The target is a mitochondrial Rho GTPase from Smittium, and the sequence used here may cover just one of its domains. The site is a set of helices and adjoining loops where hydrophobic side chains lie among acidic and other polar ones.

Target sequence: MPPSDPPKIEPSSPIPEITDSIDELDITGYATLVTDDFDITEALEAALNEIFSRYDKDNDGFLNDSELDNFATFTNGQPFTPEEKADISENLDCSETTGHLSLSGFIQMYALQTCAGDEQETWKDLLKHGYNSNLLLSQK

Starting design, a 77-residue minibinder: SKEHLEEIKKLREQLGSKVGFTKENVRKLIKFILDNAGELEDPEIRHEVRNIVKILKAAFKFMPEIIELVEELEAQL

Predicted starting complex, target first:
């Protein structure tokens, strides 16, 4: 029995720039994250709301520094740098009294990443939180 | 021109990067478009700028200084 997948076209020389495909997620056929009006879909907003709630332990609608660090460590392997936290507090919706990131600011961050930047990065975070390609949280 | 369209897309993508969502980068994008307002006669560029206006209005709706710039940009459309 042949042990291999169907062959791919291979160059005849050593492959000097093969990167692992790990760096780029193929989201072909995945659920839509962006509307025709370049806003996030209701499904994405609901998923982001649910994810936010996992970190907002006291349900006050804000992430304190520790909760934000937990989110960043889970998604990126390390907390946000002080420079990144300053950018968050200065440019996203945060509490006027504490400076903590609001739910609206959290959604704002993903809306910018998804609509202006790289939708694949948003999908990586969604998948890591247990969402499937249909933007559903498949649970037992 | 195609070169102008590609620069607009590059600045937009920078704004959407993980740490690029700064007011400075919004101002940079809007300034580039307004400094080249003659390019808005190109329908493909106008379409891209309309999309940018929608994105920025949604993302920065509670920041009057940014919304004022976005409305100035929108007035060229």
């Amino acid at each position: 029995m042949p042990p291999s997948d169907p062959p791919k076209i291979e160059p005849s020389s050593p492959i000097p720039e093969i990167t692992d495909s790990i760096d780029e997620l193929d989201i072909t056929g995945y659920a839509t994250l962006v509307t025709d009006d370049f806003d996030i879909t209701e499904a994405l907003e609901a998923a982001l709301n649910e994810i936010f709630s996992r970190y907002d332990k006291d349900n006050d609608g804000f992430l304190n520094d520790s909760e934000l660090d937990n989110f960043a460590t889970f998604t990126n392997g390390q907390p946000f740098t002080p420079e990144e936290k300053a950018d968050i507090s200065e440019n996203l919706d945060c509490s006027e009294t504490t400076g903590h990131l609001s739910l609206s600011g959290f959604i704002q961050m993903y809306a910018l990443q998804t609509c202006a930047g790289d939708e694949q990065e948003t999908w990586k975070d969604l998948l890591k939180h247990g969402y499937n390609s249909n933007l559903l949280l498949s649970q037992k | 021109s195609k070169e102008h369209l590609e620069e607009i897309k590059k600045l937009r993508e920078q704004l959407g990067s993980k740490v690029g969502f700064t007011k400075e980068n919004v101002r940079k994008l809007i300034k580039f478009i307004l400094d080249n307002a003659g390019e808005l006669e190109d329908p493909e560029i106008r379409h891209e700028v309309r999309n940018i206006v929608k994105i920025l209005k949604a993302a920065f709706k509670f920041m009057p200084e940014i919304i004022e710039l976005v409305e100035e940009l929108e007035a060229q459309l």

All structures and outcomes here come from computer models of the interface, and none is measured. Each design makes one replacement in the binder and is compared with the working design, the best so far.

## Design 1: A37P

Ala37, in the binder's third helix, has no steady contact with the target, so what does A37P do? The design is predicted to bind far worse, and it has no reliable docked position. Proline lacks a backbone NH and may disrupt the helix, harming the interface indirectly.

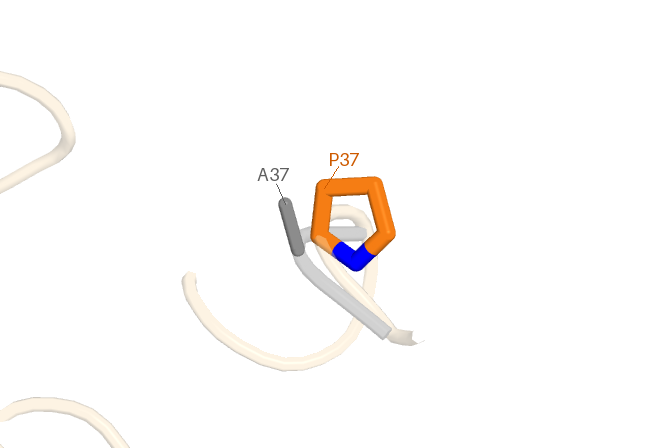
A37P overlaid on the earlier pose, with the old side chain gray and the new one orange; target residues, blue in other close-ups, are too distant to draw. These views use one predicted model apiece and draw its polar contacts as dashes; some don't hold up in repeat predictions, and the text doesn't count them.

## Design 2: T22I

The binder's loop residue Thr22 rests against the target's Asp87 and Asn91. How does T22I fare? It gives a poorer predicted binder, whose placement is uncertain. Isoleucine lacks threonine's hydroxyl and may suit these polar neighbors less well.

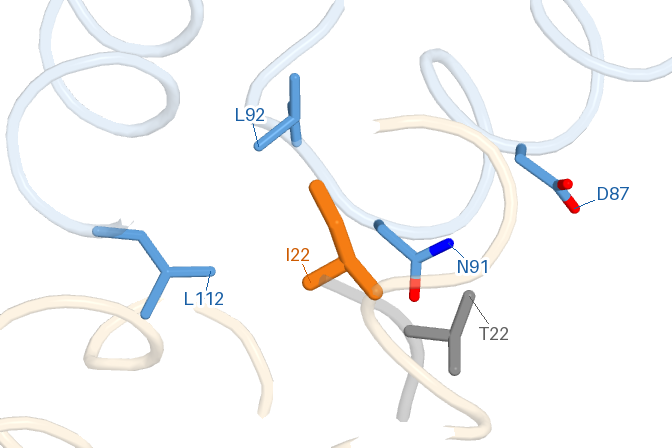
T22I with target residues Asp87, Asn91, Leu92 and Leu112.

## Design 3: V19F

In the same loop, Val19 touches the target's Glu84. What comes of V19F? This is a far better predicted binder and becomes the working design. Phe19 keeps Glu84 and reaches the target's Phe80 and Ile88, while binder Leu15 settles against target Leu112. The ring probably covers hydrophobic surface that valine is too short to reach.

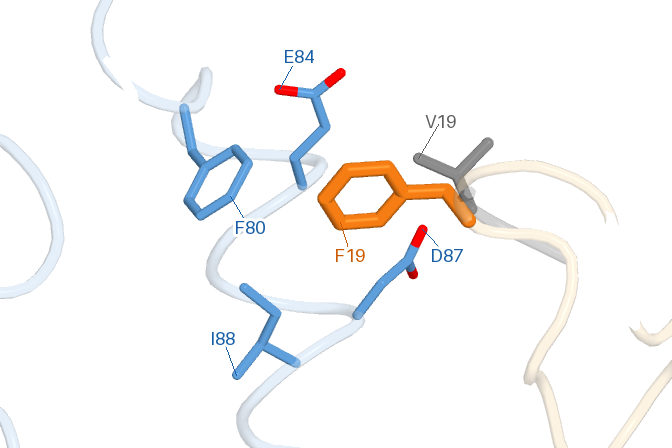
V19F with target residues Phe80, Glu84, Asp87 and Ile88.

## Design 4: G16S

Gly16, in the binder's first helix, grazes the target's Leu112, Gln113 and Ala116 through Asp118. What is the effect of G16S? It is predicted to be very harmful, and the model cannot place the binder confidently. The helix may lie too close to the target here to admit a side chain.

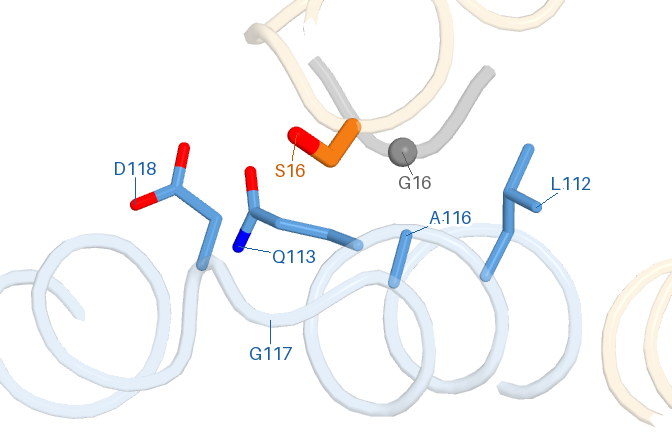
G16S with target residues Leu112, Gln113, Ala116, Gly117 and Asp118.

## Design 5: E13K

Nearby, binder Glu13 only brushes the target's Ala116 and Gly117. Does reversing its charge with E13K matter? The replacement is predicted to be helpful and is carried forward. Lys13 makes the same faint contacts, so these do not explain the gain. A positive charge may simply suit this acidic target better.

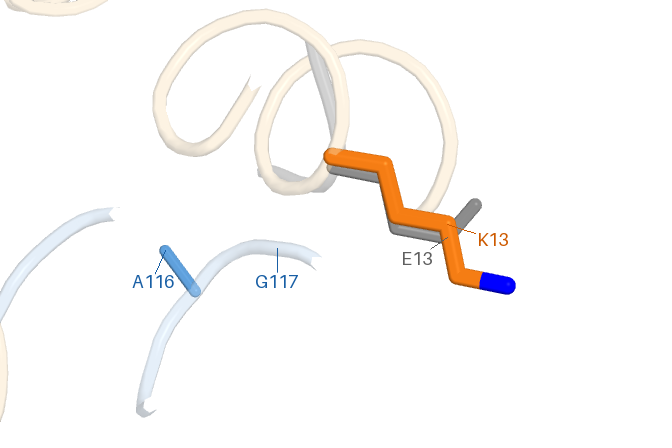
E13K with target residues Ala116 and Gly117.

## Design 6: G16A

Binder Gly16 still skims the target's Leu112, Gln113, Ala116 and Gly117. What happens with G16A? The design is a much poorer predicted binder, again without a dependable pose. Since both serine and alanine are costly, lack of room is a likelier cause than polarity.

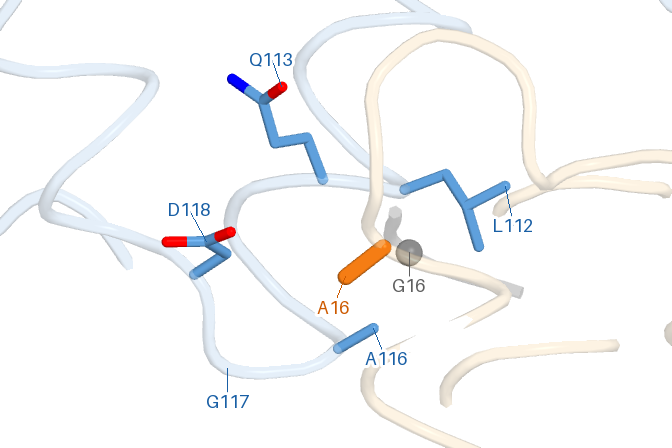
G16A with target residues Leu112, Gln113, Ala116 and Gly117.

## Design 7: A58N

Ala58, in the binder's fourth helix, makes slight contact with the target's Asp39. How does A58N compare? It is predicted to bind better and joins V19F and E13K in the working design. Asn58 lies against Asp39 and hydrogen-bonds to the backbone of target Asp37 and Phe38. Its amide probably helps by pairing with loop backbone groups, which alanine's methyl cannot do.

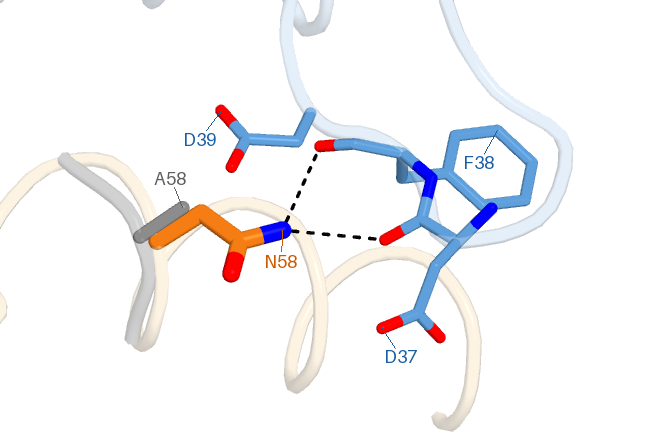
A58N with target residues Asp37, Phe38 and Asp39.

## Design 8: F60E

Binder Phe60 sits against the target's Leu112. What follows from F60E? The design is predicted to bind much worse. Glu60 finds no steady partner, and the binder shifts, losing its Arg12 and Leu15 contacts. Binder Lys18 gains a salt bridge to target Asp125, and Phe19 meets target Leu92 and Met109, but these do not compensate. A carboxylate is probably ill suited to covering leucine.

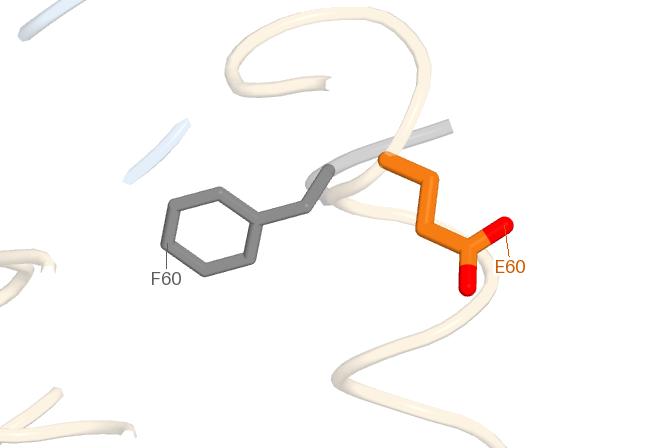
F60E, with the earlier binder overlaid on the new pose and no target residue near enough to draw.

## Design 9: F19V

Binder Phe19 spans the target's Phe80, Glu84 and Ile88. With Lys13 and Asn58 now present, what does F19V do? The reversal is predicted to be harmful. Val19 keeps only Glu84, and binder Leu15 leaves target Leu112, although binder Thr22 regains target Asp87. The ring's reach still seems to matter.

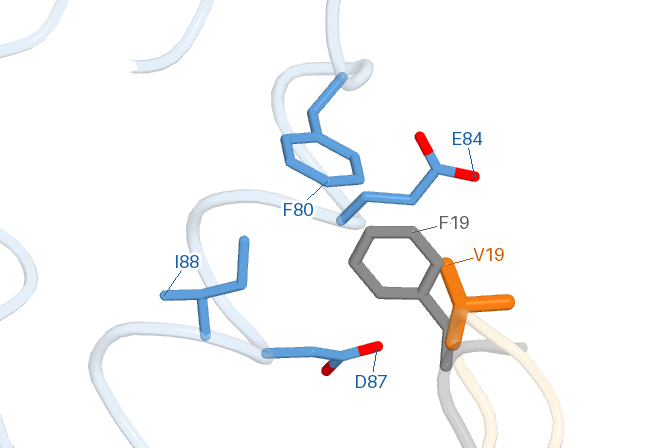
F19V with target residues Phe80, Glu84, Asp87 and Ile88.

## Design 10: F19I

How does F19I, a different replacement for the ring on target Phe80, Glu84 and Ile88, turn out? It too gives a poorer predicted binder. Ile19 merely grazes the target's Glu84 and Asp87, though binder Lys23 gains packing against target Asn91. Hydrophobicity alone seems insufficient without phenylalanine's length and shape.

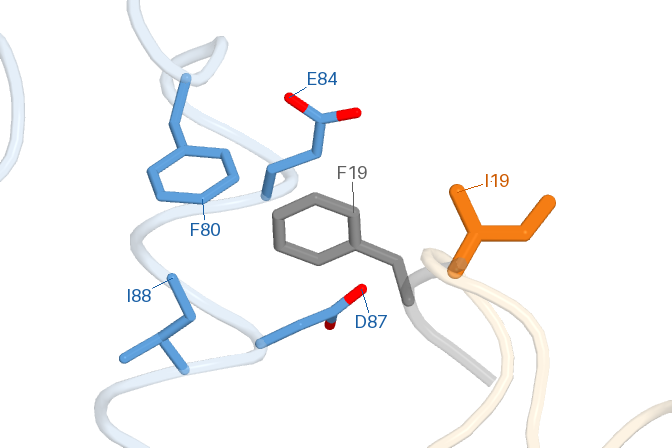
F19I with target residues Phe80, Glu84, Asp87 and Ile88.

## Design 11: N51E

Asn51, in the binder's fourth helix, leans on the target's Phe38. What does N51E change? It is predicted to be harmless, with no real gain, so Asn51 stays. Glu51 also touches Phe38, while binder Arg12 moves its hydrogen bond from the backbone of target Ala116 to that of Cys115. This contact apparently accepts either polar side chain.

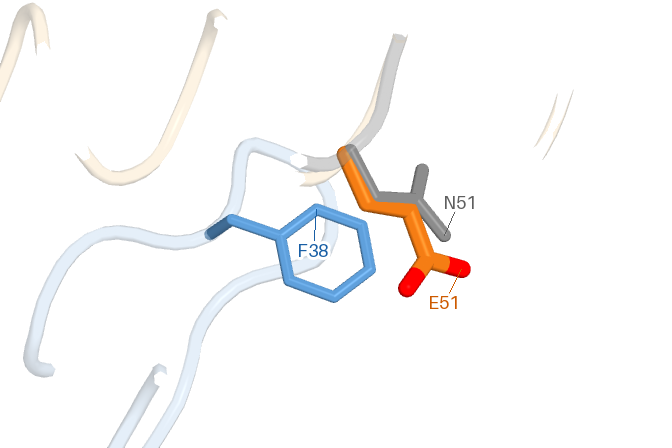
N51E with target residue Phe38.

## Design 12: F21L

The binder's loop residue Phe21 nestles among the target's Asp87, Ile88, Asn91, Leu92 and Met109. What is the result of F21L? Predicted binding is far worse. Leu21 touches Leu92, Met109 and Leu112 but gives up the others. Binder Leu15, Phe19 and Lys54 also lose contacts, suggesting that the ring both fills this hollow and seats the rest of the binder.

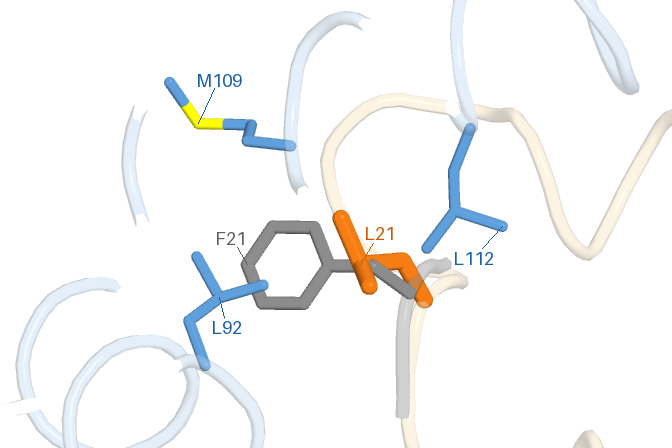
F21L with target residues Leu92, Met109 and Leu112, the earlier binder overlaid on the new pose.

## Design 13: K54V

Lys54, in the binder's fourth helix, lies along the target's Asp37 and Phe38. How does K54V perform? The design is predicted to bind worse. Val54 retains Phe38 but loses Asp37. Lysine's length and positive charge probably suit this acidic loop, and valine is also less favorable in a helix.

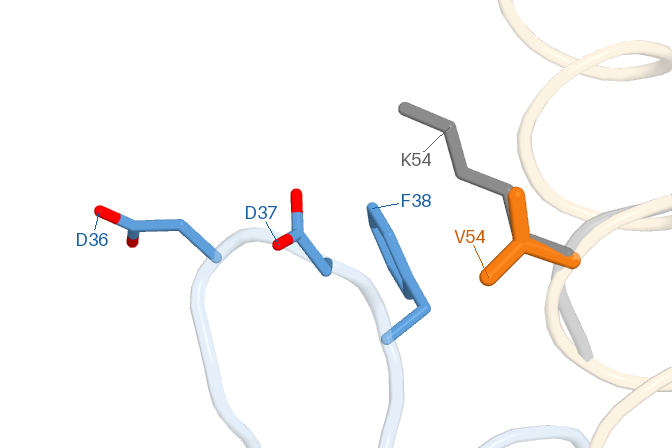
K54V with target residues Asp36, Asp37 and Phe38.

## Design 14: L15I

Leu15, in the binder's first helix, contacts the target's Leu112. Does L15I make a difference? It is predicted to bind about as well, and Leu15 is kept. Ile15 only brushes Leu112, so close packing from this position seems to contribute little.

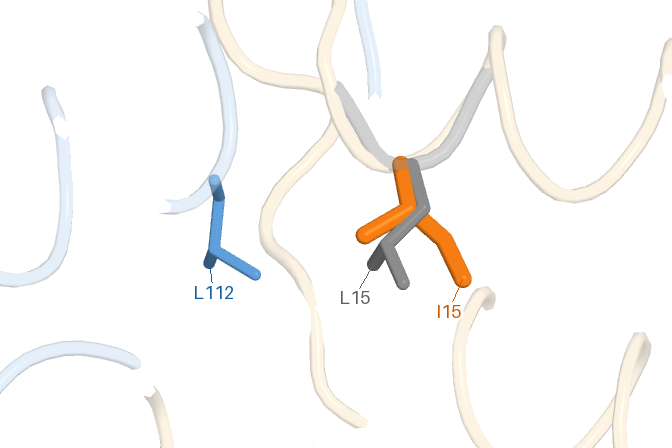
L15I with target residue Leu112.

## Design 15: A59W

From the binder's fourth helix, Ala59 also touches target Leu112. What happens with A59W? The replacement is predicted to be neutral and is not adopted. Trp59 meets the target's Asp39, Ile40, Ile107, Gln108, Ala111 and Leu112. It hydrogen-bonds to the backbone of target Phe38, and its own backbone bonds to Gln108. Among other adjustments, binder Leu15 and Lys54 lose contacts, which may offset these additions.

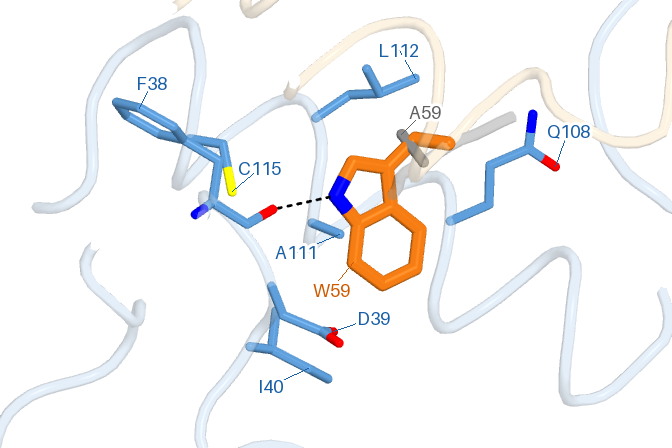
A59W with target residues Phe38, Asp39, Ile40, Gln108, Ala111 and Leu112.

## Design 16: K18G

The binder's loop residue Lys18 hydrogen-bonds to the target's Asn76. What does K18G do? It is predicted to be harmless but no improvement, so Lys18 remains. Gly18 has no steady contact, and binder Leu15 slips off target Leu112. The lost hydrogen bond may be worth little because water can serve both partners instead.

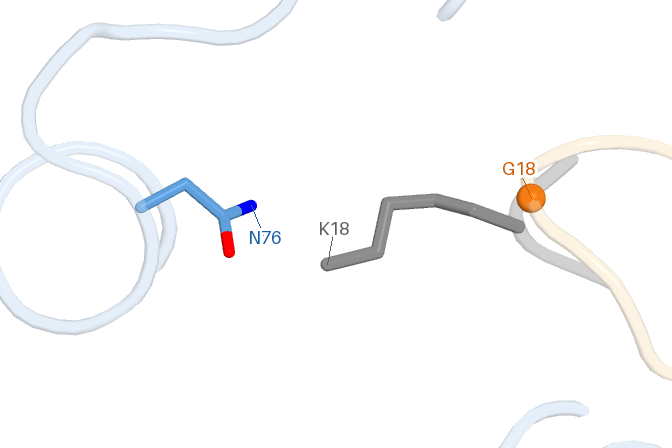
K18G with target residue Asn76.

## Design 17: R12P

Arg12, in the binder's first helix, rests on the target's Ala116 and hydrogen-bonds to its backbone. How does R12P compare? It is a far poorer predicted binder. Pro12 touches Ala116 without the hydrogen bond, and the pose shifts, with binder Leu15 leaving target Leu112 and Phe21 trading target Met109 for Leu112. The lost bond and a distorted helix could both contribute.

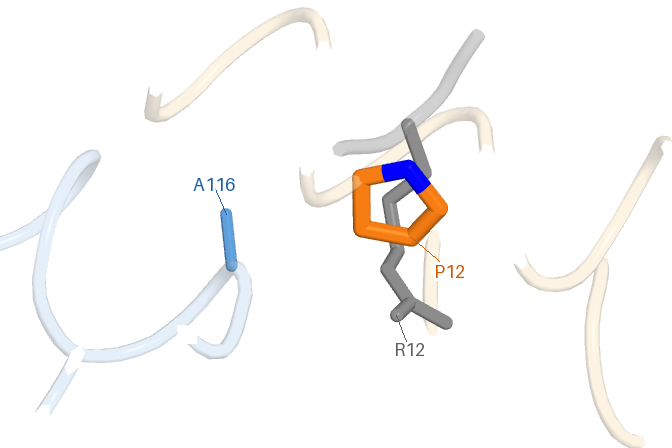
R12P with target residue Ala116, the earlier binder overlaid on the new pose.

## What the target favors

The best design overall is Design 7, carrying V19F, E13K and A58N. It is predicted to bind far better than the starting design, and its interface is modelled with confidence.

Final sequence: SKEHLEEIKKLRKQLGSKFGFTKENVRKLIKFILDNAGELEDPEIRHEVRNIVKILKNAFKFMPEIIELVEELEAQL

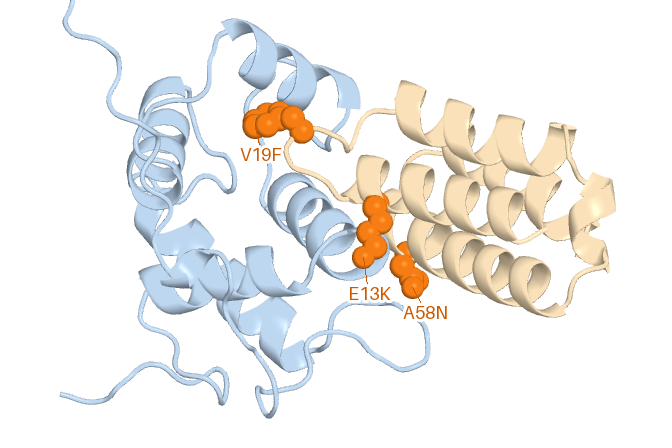
The whole final complex, with the target pale blue, the binder pale orange and the side chains that differ from the start as orange spheres.

The predictions favor aromatic rings at three binder positions: Phe19 toward the target's Phe80 and Ile88, Phe21 among Ile88, Leu92 and Met109, and Phe60 on Leu112. Along the target's Asp37 to Asp39 loop, they favor a long, positive side chain at binder position 54 and an amide at 58 that can bond to the backbone.

Elsewhere on the binder, they prefer glycine at 16, lysine over glutamate at 13, threonine over isoleucine at 22, and keeping Arg12 against the target's Ala116. Positions 15, 18, 51 and 59 tolerate the replacements tried, without predicted benefit. The changes to avoid are proline at helical positions 12 and 37, even a small side chain at 16, smaller aliphatic residues at 19 or 21, and a negative charge at 60.